The target is a KTSC domain-containing protein from Bacillales.

Target sequence: MIYGTKLLETDTEIFIAALTKTPVYVWSLDSLGVYYQVNSGFIVKYTPDEVQIHPEQDSSMTKWYSRETNEFSIRF

Starting nanobody, numbered sequentially rather than by an antibody scheme: QLQLVESGGGLVQAGGSLRLSCTASGSVSIIGWFRQGPGKEREFVAVIEVSNGSTYYVDSVKGRFTISRDNAKNTLYLQMNSLKSEDTAVYYCAAQEKTDPRPFYWGKGTRVTVSS

Predicted starting complex, target first:
Amino acid sequence: MIYGTKLLETDTEIFIAALTKTPVYVWSLDSLGVYYQVNSGFIVKYTPDEVQIHPEQDSSMTKWYSRETNEFSIRF
Amino acid sequence: QLQLVESGGGLVQAGGSLRLSCTASGSVSIIGWFRQGPGKEREFVAVIEVSNGSTYYVDSVKGRFTISRDNAKNTLYLQMNSLKSEDTAVYYCAAQEKTDPRPFYWGKGTRVTVSS
């Protein structure tokens, strides 16, 4: 975890971040558990298994991230 | 379509109390209160997780606000005590529906004005 960020582990934490339009970081993990990519954006919706992110950059495409292979955090 | 109807807002002097209500038309998994003050972004106030009763509060309201729910009436409450001028905002009920993909819904809001 980067210092000064809080991991969103529960559905309630994700719900709050989504509805407050809080920018989130998406930390992607490889098969060895090593972080290989960081993205940022806003939560659009989620299921028990995935979180849909609208990228902060000028891309209009949303993307689904698996909650198993990605971690989501907000600034503290 | 889940509907959320808030009530209980009004004008109150600092130090006073108000109780907000929100009635949901269907089953929710998470329900709570958010607020938007003049010229500010919408912020989290308090949330309750329906299945286990866990509650969550923004630090600025801890000890002053209490979220609760009447399951039989499908109604959410926010008891607001020791109100301050910075609590002035439109308060929104918001919920996540219980069915997948669990869409989000908002109420129309109820205005709370705290005068000094």

All structures and binding effects described here were computed, and none has been tested experimentally.

The first variant, P103D, replaced a binder proline that had no lasting contact with the target. It was predicted to bind more tightly than the starting nanobody and became the baseline. The new aspartate formed a salt bridge with the target's K45, so the gain probably came from placing a negative charge within reach of that lysine.

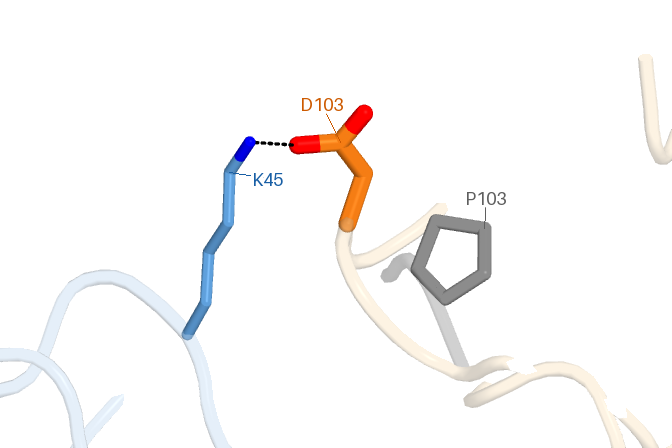
P103D beside the target's K45, with the old side chain in gray, the new one in orange and the target in blue. Only one of the repeated predictions is pictured each time, with dashes for its possible hydrogen bonds; only those that persist from model to model count as bonds in the text.

Next came E49Y, Y56H and A94V together. The binder's E49 had hydrogen-bonded to the target's T12, Y56 had rested against the same threonine, and A94 had grazed the target's F15 and L19. The prediction was a far worse binder. No reliable bound arrangement emerged, leaving no new contacts to inspect. Losing the glutamate's hydrogen bond or adding bulk at position 94 could have contributed, but the changes could not be separated.

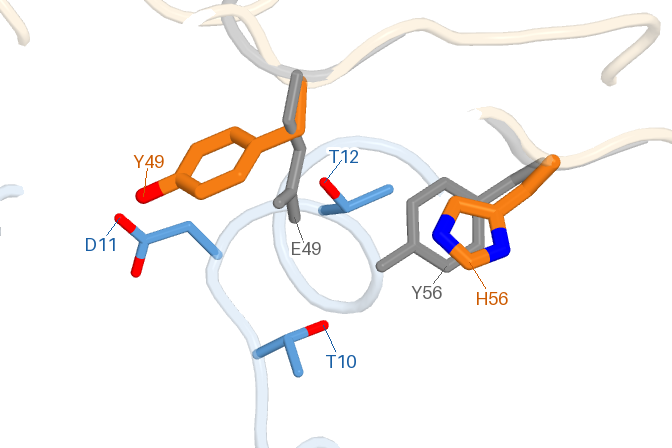
E49Y and Y56H laid onto the earlier design's pose, near the target's T10, D11 and T12.

Another variant combined E49L, D103Y and F104L. In the baseline, E49 bonded to the target's T12, D103 paired with its K45, and F104 lay against its F15, A18, L19, K45 and Y46. The model estimated that these changes greatly diminished binding, and it could not place the binder with confidence. Leucine's side chain cannot hydrogen-bond, tyrosine lacks aspartate's charge, and leucine offers less surface than a phenyl ring, so several interactions may have weakened at once.

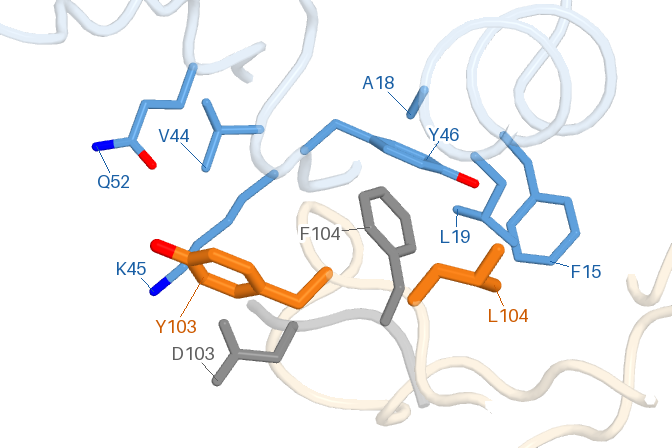
F104L and D103Y laid onto the earlier design's pose, with the target's F15, A18, L19, V44, K45, Y46 and Q52.

A94F alone put a large ring in place of the alanine that lightly touched the target's F15 and L19. The calculation suggested much poorer binding and gave no trustworthy pose. Although phenylalanine suits such hydrophobic neighbors chemically, there was probably too little room for it. Crowding would also fit the earlier variant containing A94V.

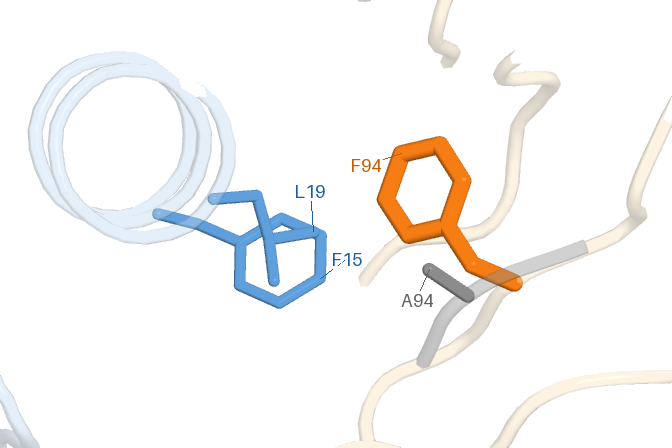
A94F with the target's F15 and L19.

Consider D103F, which exchanged the aspartate paired with the target's K45 for an uncharged ring. It worsened predicted binding, so D103 stayed. The phenylalanine only brushed the lysine, supporting the idea that this position contributed through charge pairing, for which hydrophobic bulk was a poor substitute.

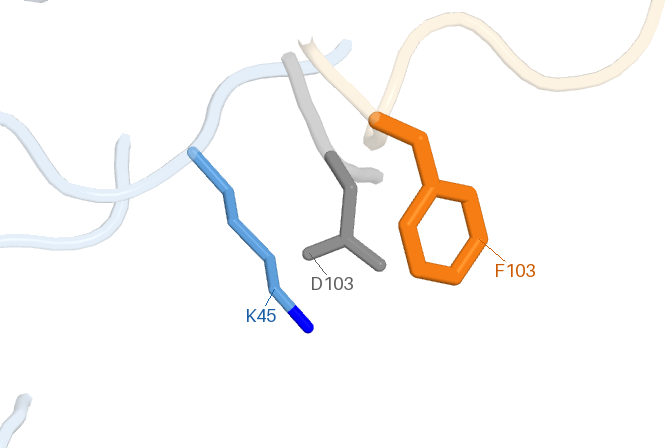
D103F next to the target's K45.

I30N, E49R and F104K changed the binder on both sides of the interface. I30 had touched the target's D11 and F15, E49 had bonded to its T12, and F104 had covered the patch around its F15, L19 and Y46. With these changes, the modeled binder appeared to hold the target less tightly.

New polar contacts did form: N30 hydrogen-bonded to the target's D11 and T12, and R49 made a salt bridge with that same D11. However, K104 retained only the target's L19 from the ring's former partners. Lost aromatic packing may have outweighed the polar gains, though F104K was never tried alone.

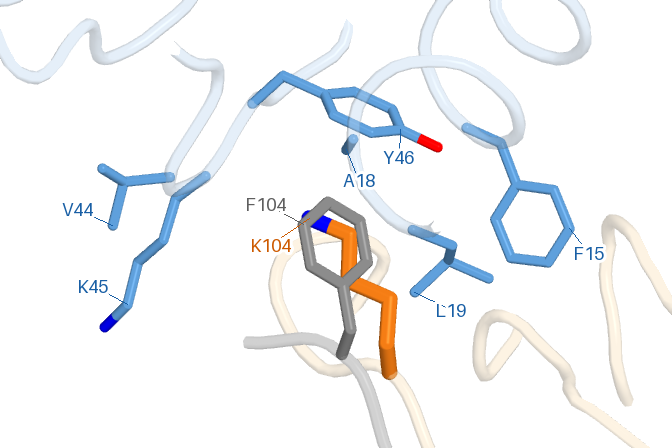
F104K among the target's F15, A18, L19, V44, K45 and Y46.

P101V replaced a binder proline that skimmed the target's Y46. This variant was predicted to bind about as tightly as the baseline and was not kept. The valine made only glancing contact with the target's K45, Y46 and T47, while the binder's R102 settled against the target's Y46 and P48. These extra touches apparently added little.

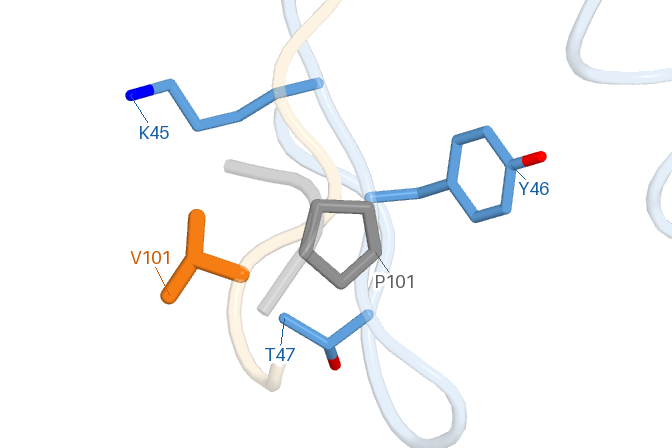
P101V alongside the target's K45, Y46 and T47.

E49H, A95I and Q96I came as a set. E49 had bonded to the target's T12, A95 had grazed its F15, and Q96 had pressed against its F15 and Y46 while hydrogen-bonding to the latter. The computed result was a much worse binder, with no dependable pose. Isoleucine cannot reproduce glutamine's side-chain hydrogen bonding, and adjacent branched residues might have crowded the site, but the change at 49 could also have mattered.

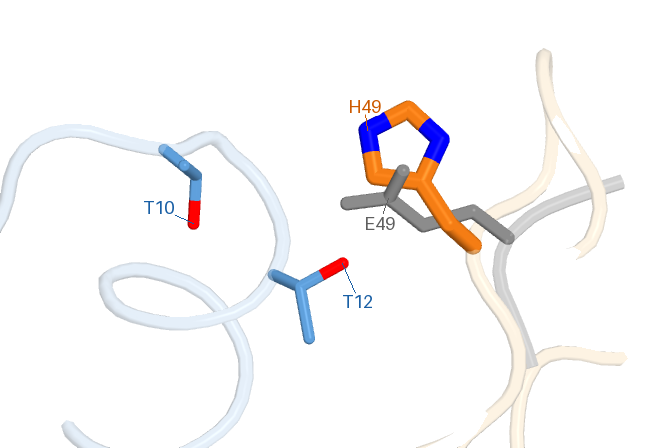
E49H laid onto the earlier design's pose, near the target's T10 and T12.

P101N put asparagine in place of the proline that sat loosely beside the target's Y46. The model estimated that this boosted binding, and the baseline now carried P101N and P103D. N101 made a backbone hydrogen bond with the target's K45. Since valine had brought no gain, removing proline seemed insufficient by itself. Asparagine may have favored a loop shape that lined up the bond.

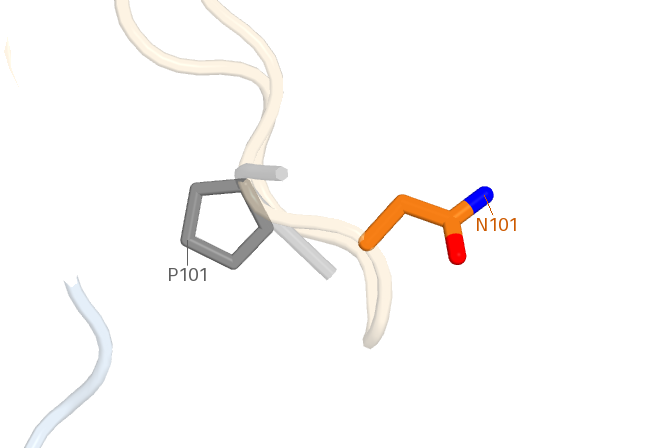
P101N, with the old binder laid onto the new pose and no target residue close enough to be drawn.

The next variant combined S29N, K98N and R102L. Neither S29 nor K98 had consistently reached the target, and R102 had only skirted its stretch from K45 to P48. The calculation suggested better binding, and all three changes joined the baseline.

L102 packed against the target's T47, while neither new asparagine found a stable partner on the target. Elsewhere, the binder's A94 settled onto the target's L19, and the binder's V47 lost its packing with the target's T12. A compact, nonpolar leucine may have fitted beside the threonine better than a long, charged arginine, but the credit belonged to the set.

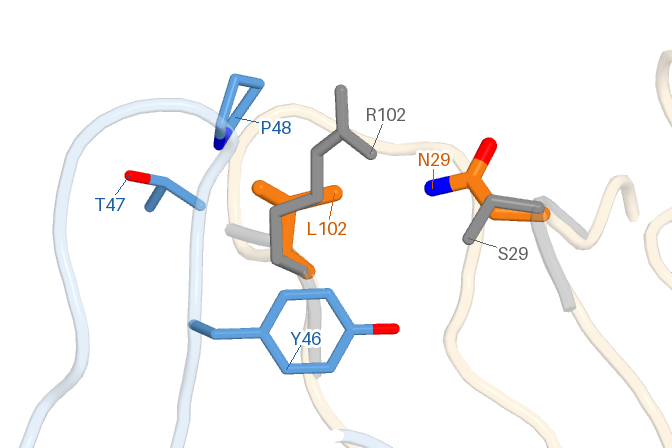
R102L and S29N, with the target's Y46, T47 and P48.

Then came Q96F, which replaced a glutamine that lay against the target's F15 and Y46 and hydrogen-bonded to that tyrosine, including its backbone. Predicted binding fell sharply, and the binder could not be placed reliably. A phenyl ring is bulkier and cannot supply the amide's hydrogen bonds. As with the variant containing Q96I, the result suggested that this position needed a polar group despite its aromatic surroundings.

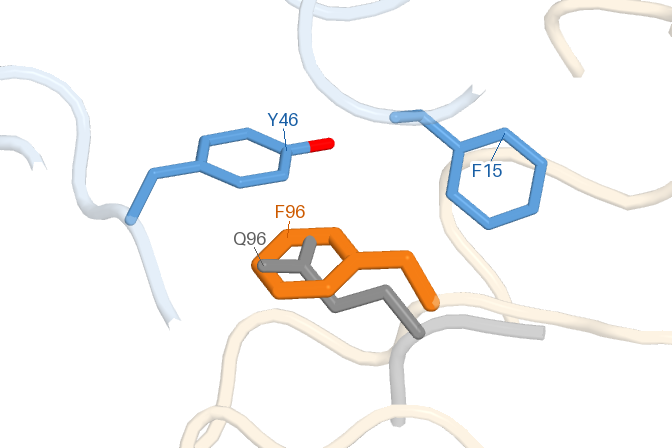
Q96F with the target's F15 and Y46.

Y56S removed the binder ring that rested on the target's T12. With serine there, the modeled binder appeared to bind about as tightly, and the baseline was unchanged. S56 scarcely reached the threonine, implying that the tyrosine's packing had been worth little.

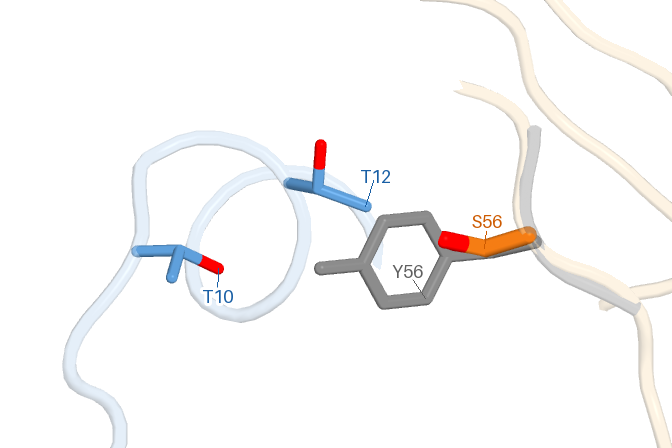
Y56S near the target's T10 and T12.

E49L, A95V and D103K altered the binder residues that respectively bonded to the target's T12, brushed its F15 and paired with its K45. This variant was predicted to bind far less tightly than the baseline, and its pose was uncertain. Reversing the charge at 103 would set lysine against lysine, a plausible penalty given the earlier results there, although the other changes may have added to it.

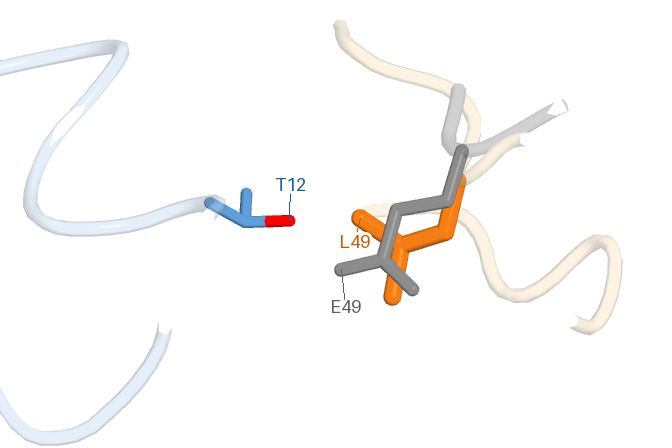
E49L laid onto the earlier design's pose, beside the target's T12.

Y56N swapped the tyrosine lying against the target's T12 for a small amide. The prediction was essentially no change in binding, and the tyrosine stayed. N56 still packed against that threonine, while the binder's V47 lost its packing with the target's I16. Like serine, asparagine indicated that position 56 did not need a ring.

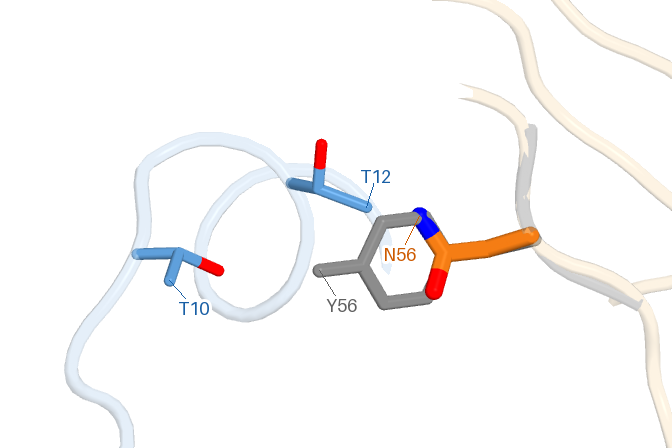
Y56N with the target's T10 and T12.

I30L moved the branch point of a binder side chain that touched the target's T12 and F15. The model estimated that binding stayed about the same, so the change was not adopted. Leucine kept both partners, and the binder's V47 regained contact with the target's T12. Either hydrophobic shape seemed able to fill this spot.

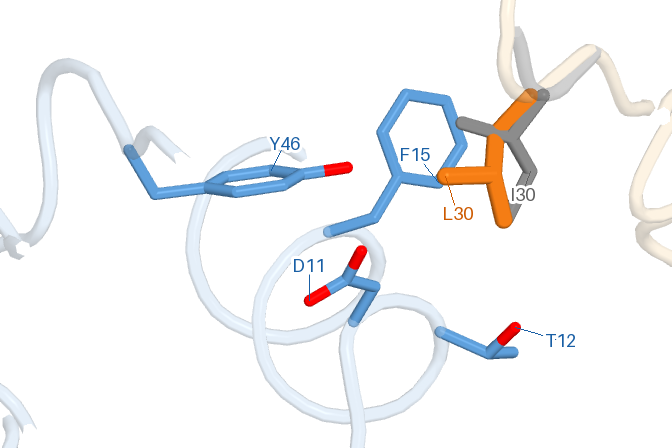
I30L among the target's D11, T12, F15 and Y46.

E49D, Y56D and L102I were tried together. E49 had hydrogen-bonded to the target's T12, Y56 had leaned on that residue, and L102 had rested on the target's T47. The calculation suggested poorer binding, and the baseline stood.

The shorter D49 lost the hydrogen bond and only grazed the target's D11 and T12, while D56 made faint contact with its T12 and I16. I102 packed against the target's K45 and T47, but the binder's N101 lost its backbone bond to that lysine. The missing bonds, or extra negative charge near the target's D11, could explain the decline.

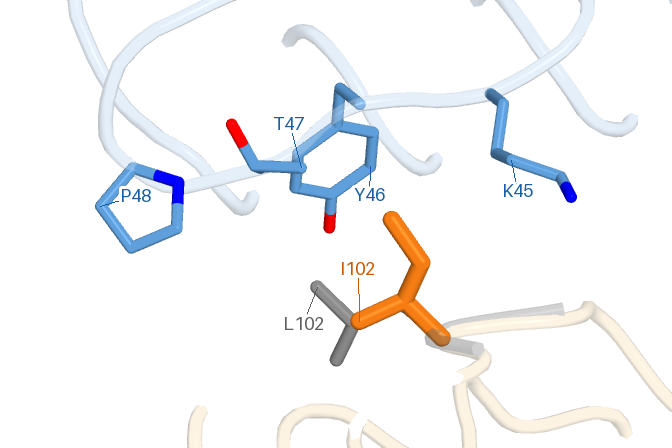
L102I beside the target's K45, Y46, T47 and P48.

The best design overall carried S29N, K98N, P101N, R102L and P103D. It had a confidently modeled interface and was predicted to bind far better than the starting nanobody.

Final sequence: QLQLVESGGGLVQAGGSLRLSCTASGSVNIIGWFRQGPGKEREFVAVIEVSNGSTYYVDSVKGRFTISRDNAKNTLYLQMNSLKSEDTAVYYCAAQENTDNLDFYWGKGTRVTVSS

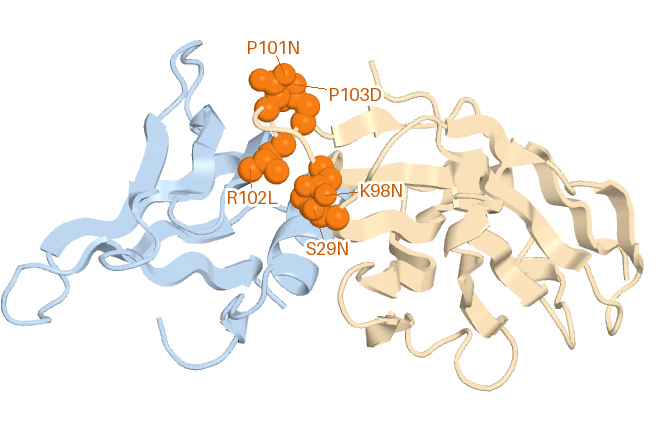
The whole final complex, with the target in pale blue, the binder in pale orange and the side chains that differ from the start as orange spheres.

The predictions favored a binder that covered the target's helical patch of F15, I16, A18 and L19 with hydrophobic side chains. The binder's I30, F34, F44, V47, F104 and W106 supplied that cover, although of these only positions 30 and 104 were varied. Isoleucine and leucine both served at 30, while a ring at 104 and a small residue at 94 looked preferable.

Along the target's strand from K45 to T47, the predictions favored specific polar partners: glutamine at binder position 96, asparagine at 101 and aspartate at 103, with leucine at 102 as part of a beneficial set. Near the target's T12, binder position 56 tolerated smaller neutral residues. Glutamate looked safest at 49, since every variant replacing it fared worse, though always alongside other changes. The models argued against bulk at 94, hydrophobic replacements at 96, losing the negative charge at 103, and giving up the ring at 104 in exchange for polar contacts elsewhere.